The target is a Sphingomonas protein containing a SecDF P1 head subdomain. Its site is a face of beta strands, bordered by loops and part of a helix.

Target sequence: MRTLALAALLAYPAMAIASTPADLLTIGGAAFPQTDILDARATSDGTGMPNIFVTMTPAAAKRLASISKANIGKPIAIAIGNTVLMNPVVRDEITGGVIEISGIASFDAAASMARRISGKDPLPESTDE

Starting minibinder, 72 residues: QQELGFSLREAIYAAENYREEGEEAAELARGNLEAALRRYRRGAGDEENREEAERLRRKAERLIRRIIREAQ

Folding the sequences together gives this model.
Amino acid sequence: MRTLALAALLAYPAMAIASTPADLLTIGGAAFPQTDILDARATSDGTGMPNIFVTMTPAAAKRLASISKANIGKPIAIAIGNTVLMNPVVRDEITGGVIEISGIASFDAAASMARRISGKDPLPESTDE
Amino acid sequence: QQELGFSLREAIYAAENYREEGEEAAELARGNLEAALRRYRRGAGDEENREEAERLRRKAERLIRRIIREAQ
Repeated sequence: MRTLALAALLAYPAMAIASTPADLLTIGGAAFPQTDILDARATSDGTGMPNIFVTMTPAAAKRLASISKANIGKPIAIAIGNTVLMNPVVRDEITGGVIEISGIASFDAAASMARRISGKDPLPESTDE
Repeated sequence: QQELGFSLREAIYAAENYREEGEEAAELARGNLEAALRRYRRGAGDEENREEAERLRRKAERLIRRIIREAQ
């Protein structure tokens, strides 16, 4: 019964975006679909609290750099679907293609959200000695 | 006030994700590793285990050297 108003969706190109899927990551209102995501995983921050680490493709990294540069000094919303996860203030252009999403209630929730963001399991840990 | 940033562990994982993704990805990986190292050296690192934090620091530095070497 979820407001089948989602019918407004069908203007999007086949490669890009479903209208408001529960899995769609947005940053500053710009969509980053699963094809933009190389890896997402649950991890802990410096206080041991759960967070999500997202690694984007190089092409998506350029889009994130442009968005962050345009918003220096302003908060931007980072959301999955219609759930806002955080509103960090942008201090500098983000050129590294990586974001860390904090404020997650549990590691299980972070892992579930990471899987939704990337559409796949996290990449294996390094076996480098 | 919250900032976008990440740990040595996350920078290392990102570098592994970017492996074999070309020159732009390698530059991103190196920048991420260097940023995490600067954060660690300023005492802003958040690894609770000192021995593990030092292991990650050494690994981050090895990865940077590898990226520089492979760019030649």

All structures and outcomes here come from computed models of the interface, and none is measured. Each candidate makes swaps in the reference, the best binder so far, which is initially the starting design.

Q: What happens with E3->L in the binder's opening loop and A14->E in helix 1?

A: The pair is predicted to diminish binding greatly. E3 originally grazes target R91, and A14 lies lightly against target F53, T55 and V98. The candidate has no reliable placement. A carboxylate may suit that largely nonpolar patch poorly, though neither swap is tested alone.

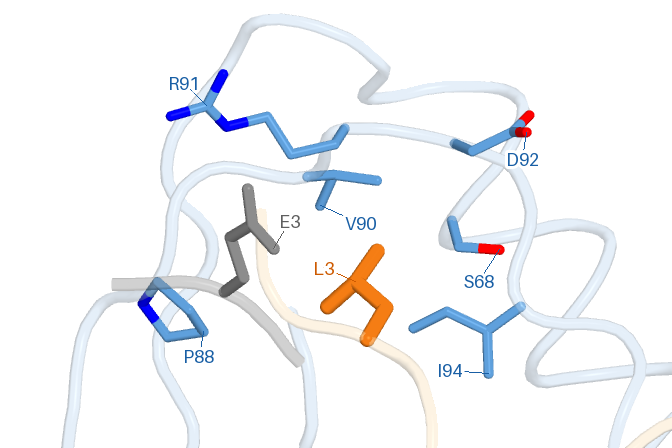
E3->L overlaid on the earlier pose, with the old side chain gray, the new one orange and target residues including P88 and R91 blue. Only one of the repeated predictions is pictured each time, with dashes for its possible hydrogen bonds; the text goes by what most predictions agree on, which may be fewer bonds.

Q: How do A25->S and L28->Q, both in helix 2, fare?

A: Predicted binding stays about level. Serine skims target P58 as alanine does, and glutamine keeps leucine's contacts with target P58 and G96. The binder shifts: its Y18 loses a hydrogen bond to target M56, while its Q2 and L4 gain backbone bonds with target V89, perhaps compensating.

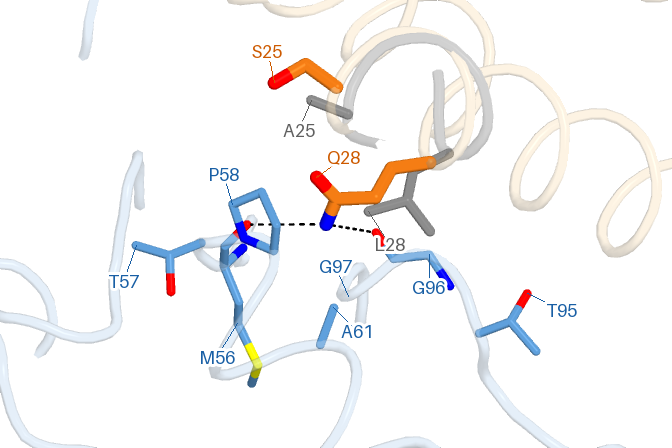
A25->S and L28->Q near target P58 and G96.

Q: What does E10->K in helix 1 do?

A: It is predicted to boost binding greatly, and becomes the reference. Glutamate rests on target F53, close to the like charge of target E100. Lysine keeps the F53 contact and reaches target V98, while binder Y13 gains a hydrogen bond to target D39 in a shifted pose. Relief of charge repulsion probably contributes.

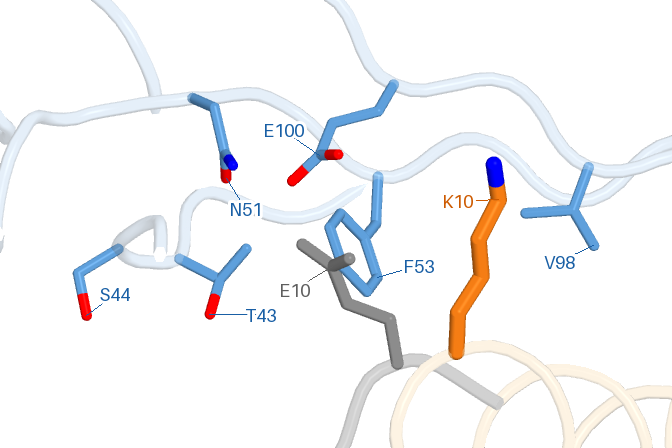
E10->K with target F53, V98 and E100.

Q: And Y13->F, further along helix 1?

A: Little changes in predicted binding, so tyrosine stays. Without its hydroxyl, the ring loses the bond to target D39 and trades target R41 for T43 and E125, still touching F53. Binder K10 gains a salt bridge with target E100, which may offset the loss.

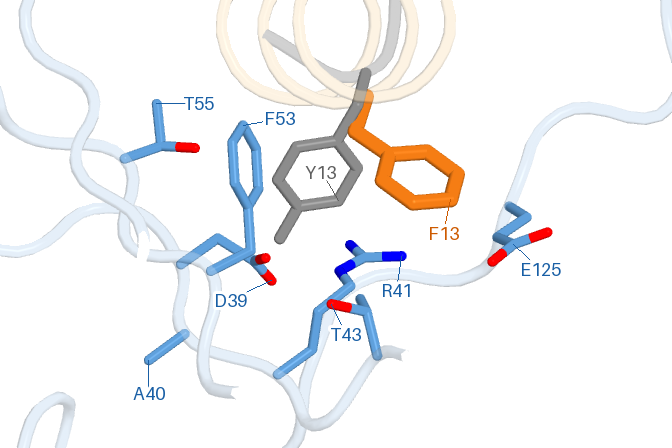
Y13->F among target D39, T43, F53 and E125.

Q: What follows from N17->D in helix 1 with L28->D in helix 2?

A: Predicted binding is sharply diminished, and no dependable pose emerges. In the reference, N17 touches target D39 and hydrogen-bonds to target T55, while L28 leans on target P58. Placing one acid beside D39 and another against a nonpolar proline could each be costly.

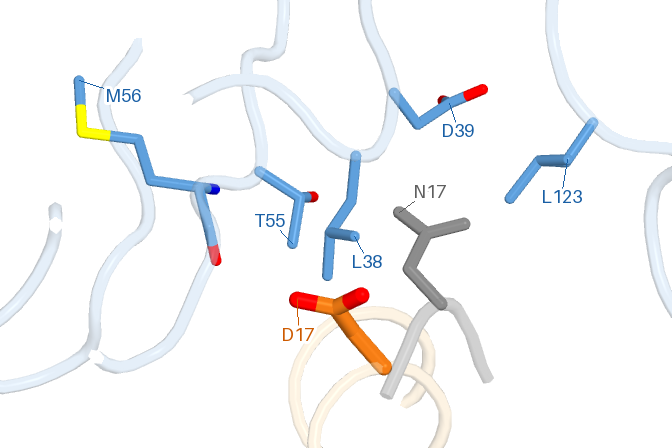
N17->D overlaid on the earlier pose, near target D39 and T55.

Q: How about F6->Y in the opening loop and E16->P in helix 1?

A: Together they are predicted to diminish binding severely. Beforehand, F6 contacts target F53 and E100, and E16 meets target S126; afterwards, the placement is uncertain. Proline lacks the backbone amide hydrogen a helix uses and may distort helix 1, but the added hydroxyl could also matter.

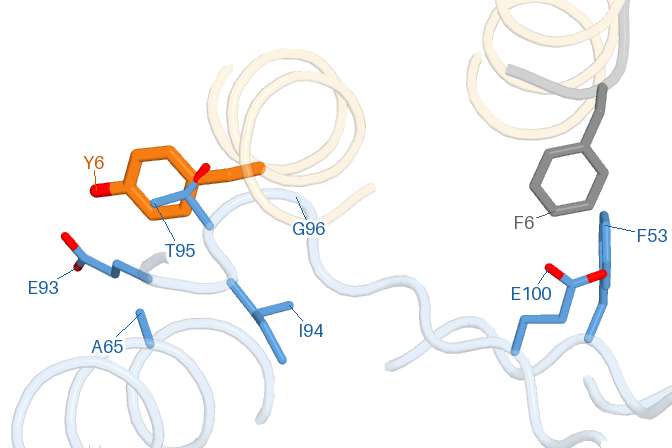
F6->Y overlaid on the earlier pose, with target F53 and E100.

Q: What comes of E24->K and N32->L in helix 2?

A: This candidate is predicted to diminish binding greatly, and cannot be placed reliably. E24 normally forms a salt bridge with target K62, and N32 hydrogen-bonds to the backbone of target G96. Lysine would face a like charge, and leucine's side chain cannot hydrogen-bond, so either might be responsible.

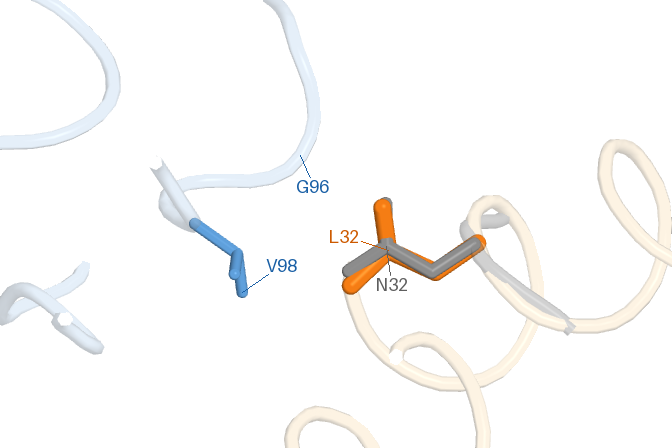
N32->L overlaid on the earlier pose, beside target G96 and V98.

Q: What if F6->I in the opening loop accompanies N32->Q in helix 2?

A: Markedly diminished binding is predicted, with no trustworthy pose. Isoleucine removes the aromatic ring lying against target F53. Glutamine keeps the amide that bonds to target G96, but its extra length may misplace it. The two effects cannot be separated.

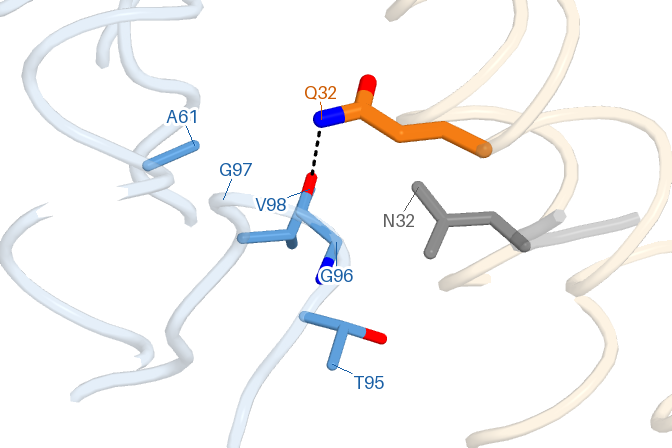
N32->Q with target T95, G96 and V98.

Q: How does helix 1 take Y13->W with N17->A?

A: The pair is predicted to boost binding greatly, and joins K10 in the new reference. Tryptophan keeps tyrosine's contacts with target R41 and F53, extends to T43 and E125, and hydrogen-bonds to E125 instead of D39. Alanine still touches target T55 but gives up asparagine's hydrogen bond and its contact with target D39. As the binder shifts, its K10 gains a salt bridge with target E100 and a bond to the backbone of target S44. The broader ring and smaller neighbor may seat the helix better, though neither earns the credit alone.

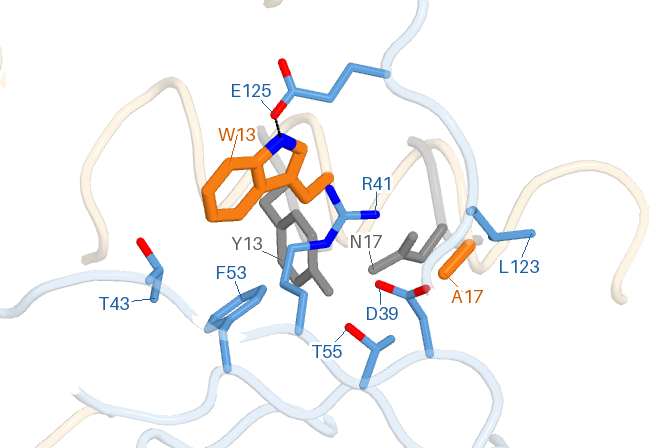
Y13->W and N17->A against target R41, T43, F53, T55 and E125.

Q: What results from A25->G and N32->H in helix 2?

A: Predicted binding holds roughly steady, and the reference stands. Glycine loosens the contact with target P58, which binder Y18 and E21 now reach. Histidine preserves the backbone bond to target G96 and also touches target V98, so it appears able to fill asparagine's role.

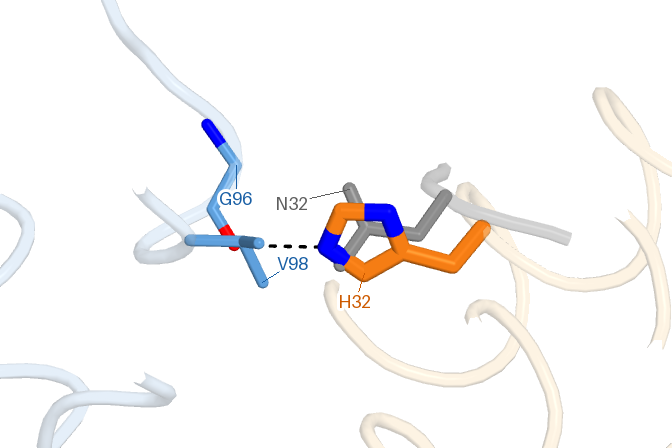
N32->H beside target G96 and V98.

Q: And A25->L alone?

A: It is predicted to diminish binding substantially. Leucine still meets target P58, but the binder moves, losing the contact of its A17 with target T55, the bond from its Y18 to target M56, and the salt bridge from its E24 to target K62. The extra bulk seems to push these neighbors out of place.

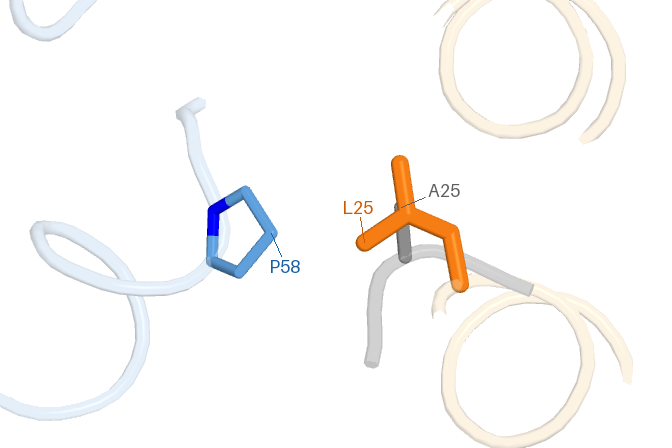
A25->L next to target P58.

Q: What about F6->S in the opening loop with R39->A in helix 2?

A: The predicted effect on binding is negligible. Serine gives up phenylalanine's contact with target V98, binder K10 loses its bond to target S44, and binder position 39 has no stable partner either way. The ring therefore looks dispensable in this reference.

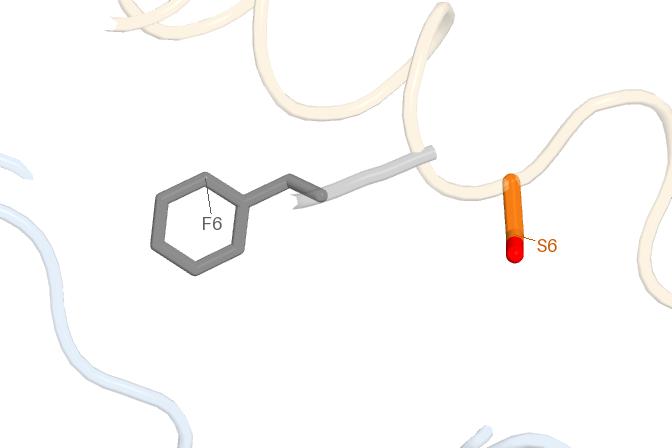
F6->S with the old binder overlaid on the new pose and no target residue close enough to draw.

Q: What does E20->T, in the loop after helix 1, do?

A: It leaves predicted binding essentially unchanged. Neither side chain engages the target consistently, which probably explains the tolerance.

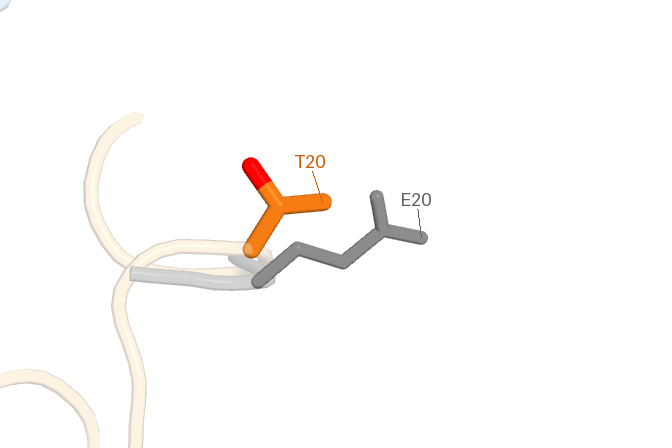
E20->T, with no target residue close enough to draw.

Q: How does L28->Q fare by itself?

A: Here it is predicted to diminish binding greatly. Glutamine stays against target G96 and bonds to the backbone of target T95, but abandons P58. Binder K10 and Y18 also lose their bonds to target S44 and G96, respectively. Its earlier tolerance, alongside A25->S in a different reference, may reflect the retained P58 contact and added loop bonds there.

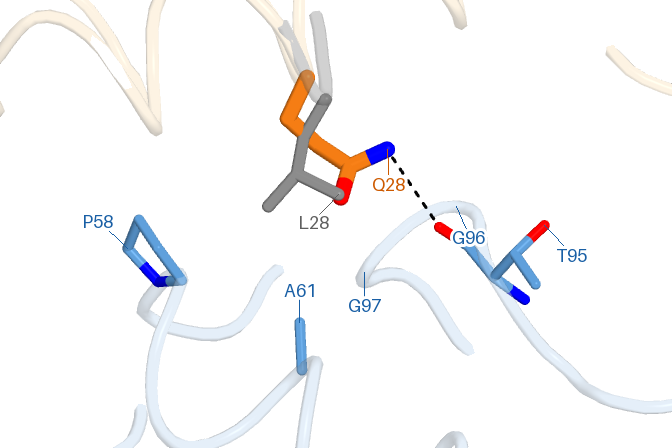
L28->Q near target P58, T95 and G96.

Q: What happens with L4->N in the opening loop and Y18->I in helix 1?

A: Binding is predicted to diminish steeply. Binder position 4 makes no lasting contact before or after. Isoleucine retains tyrosine's contacts with target L38 and T55, but cannot bond to the backbone of target M56, G96 and G97. Losing the hydroxyl is the likeliest cause, although the swap is not isolated.

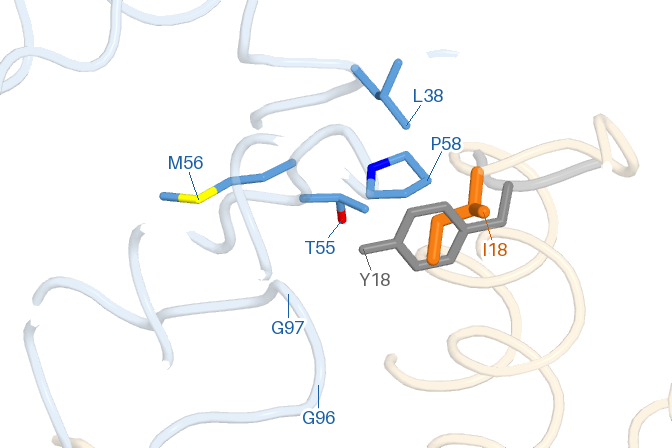
Y18->I among target L38, T55, M56, G96 and G97.

Q: How about Q2->M in the opening loop and R55->H in helix 3?

A: Predicted binding is much the same. Methionine drops glutamine's hydrogen bond to the backbone of target E100, suggesting that bond adds little. Binder position 55 has no persistent target contact with either side chain.

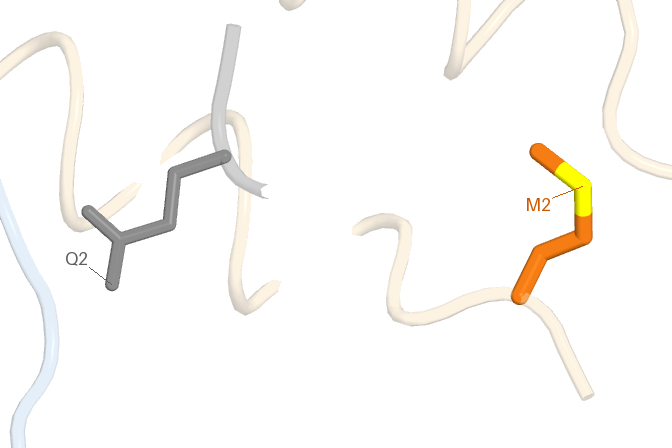
Q2->M with the old binder overlaid on the new pose and no target residue within drawing range.

Q: What comes of E24->D in helix 2?

A: No appreciable change in binding is predicted. The shorter acid still touches target P58 but loses the salt bridge with target K62, so that bridge appears nonessential when the negative charge remains.

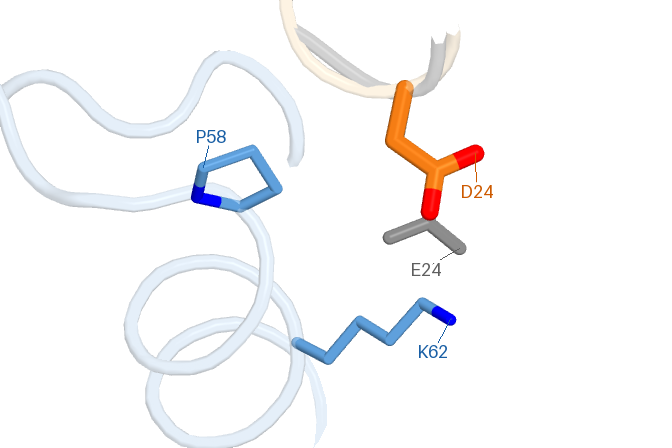
E24->D with target P58 and K62.

The best design overall carries E10->K, Y13->W and N17->A, which together are predicted to boost binding greatly over the start.

Final sequence: QQELGFSLRKAIWAAEAYREEGEEAAELARGNLEAALRRYRRGAGDEENREEAERLRRKAERLIRRIIREAQ

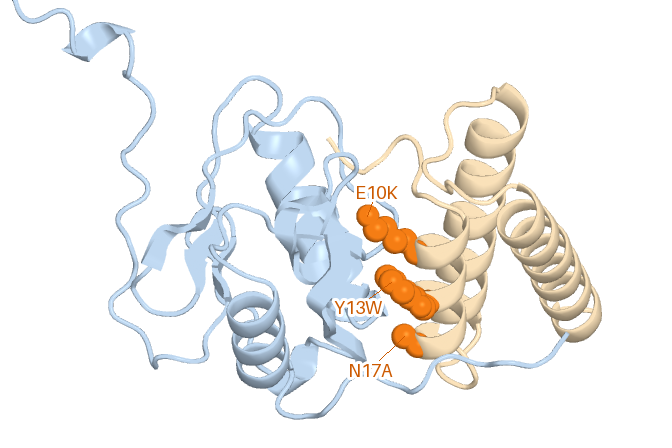
The whole final complex, with the target pale blue, the binder pale orange and the side chains changed from the start as orange spheres.

The predictions favor a binder whose helix 1 carries lysine at 10 to pair with target E100, tryptophan at 13 across target R41, T43, F53 and E125 together with alanine at 17, and tyrosine at 18 to bond with the target backbone. On helix 2, they favor a small residue at 25 and leucine at 28 against target P58, plus asparagine or histidine at 32 to bond with target G96. Binder positions 2, 6, 20, 39 and 55 tolerate the swaps tried in the final reference, and either acid serves at 24.

They disfavor glutamate at binder position 10, bulk at 25 and, in the final setting, glutamine at 28. Acids at 14, 17 and 28, proline at 16, isoleucine at 18, lysine at 24, and leucine or glutamine at 32 also look risky, though that evidence comes only from paired swaps.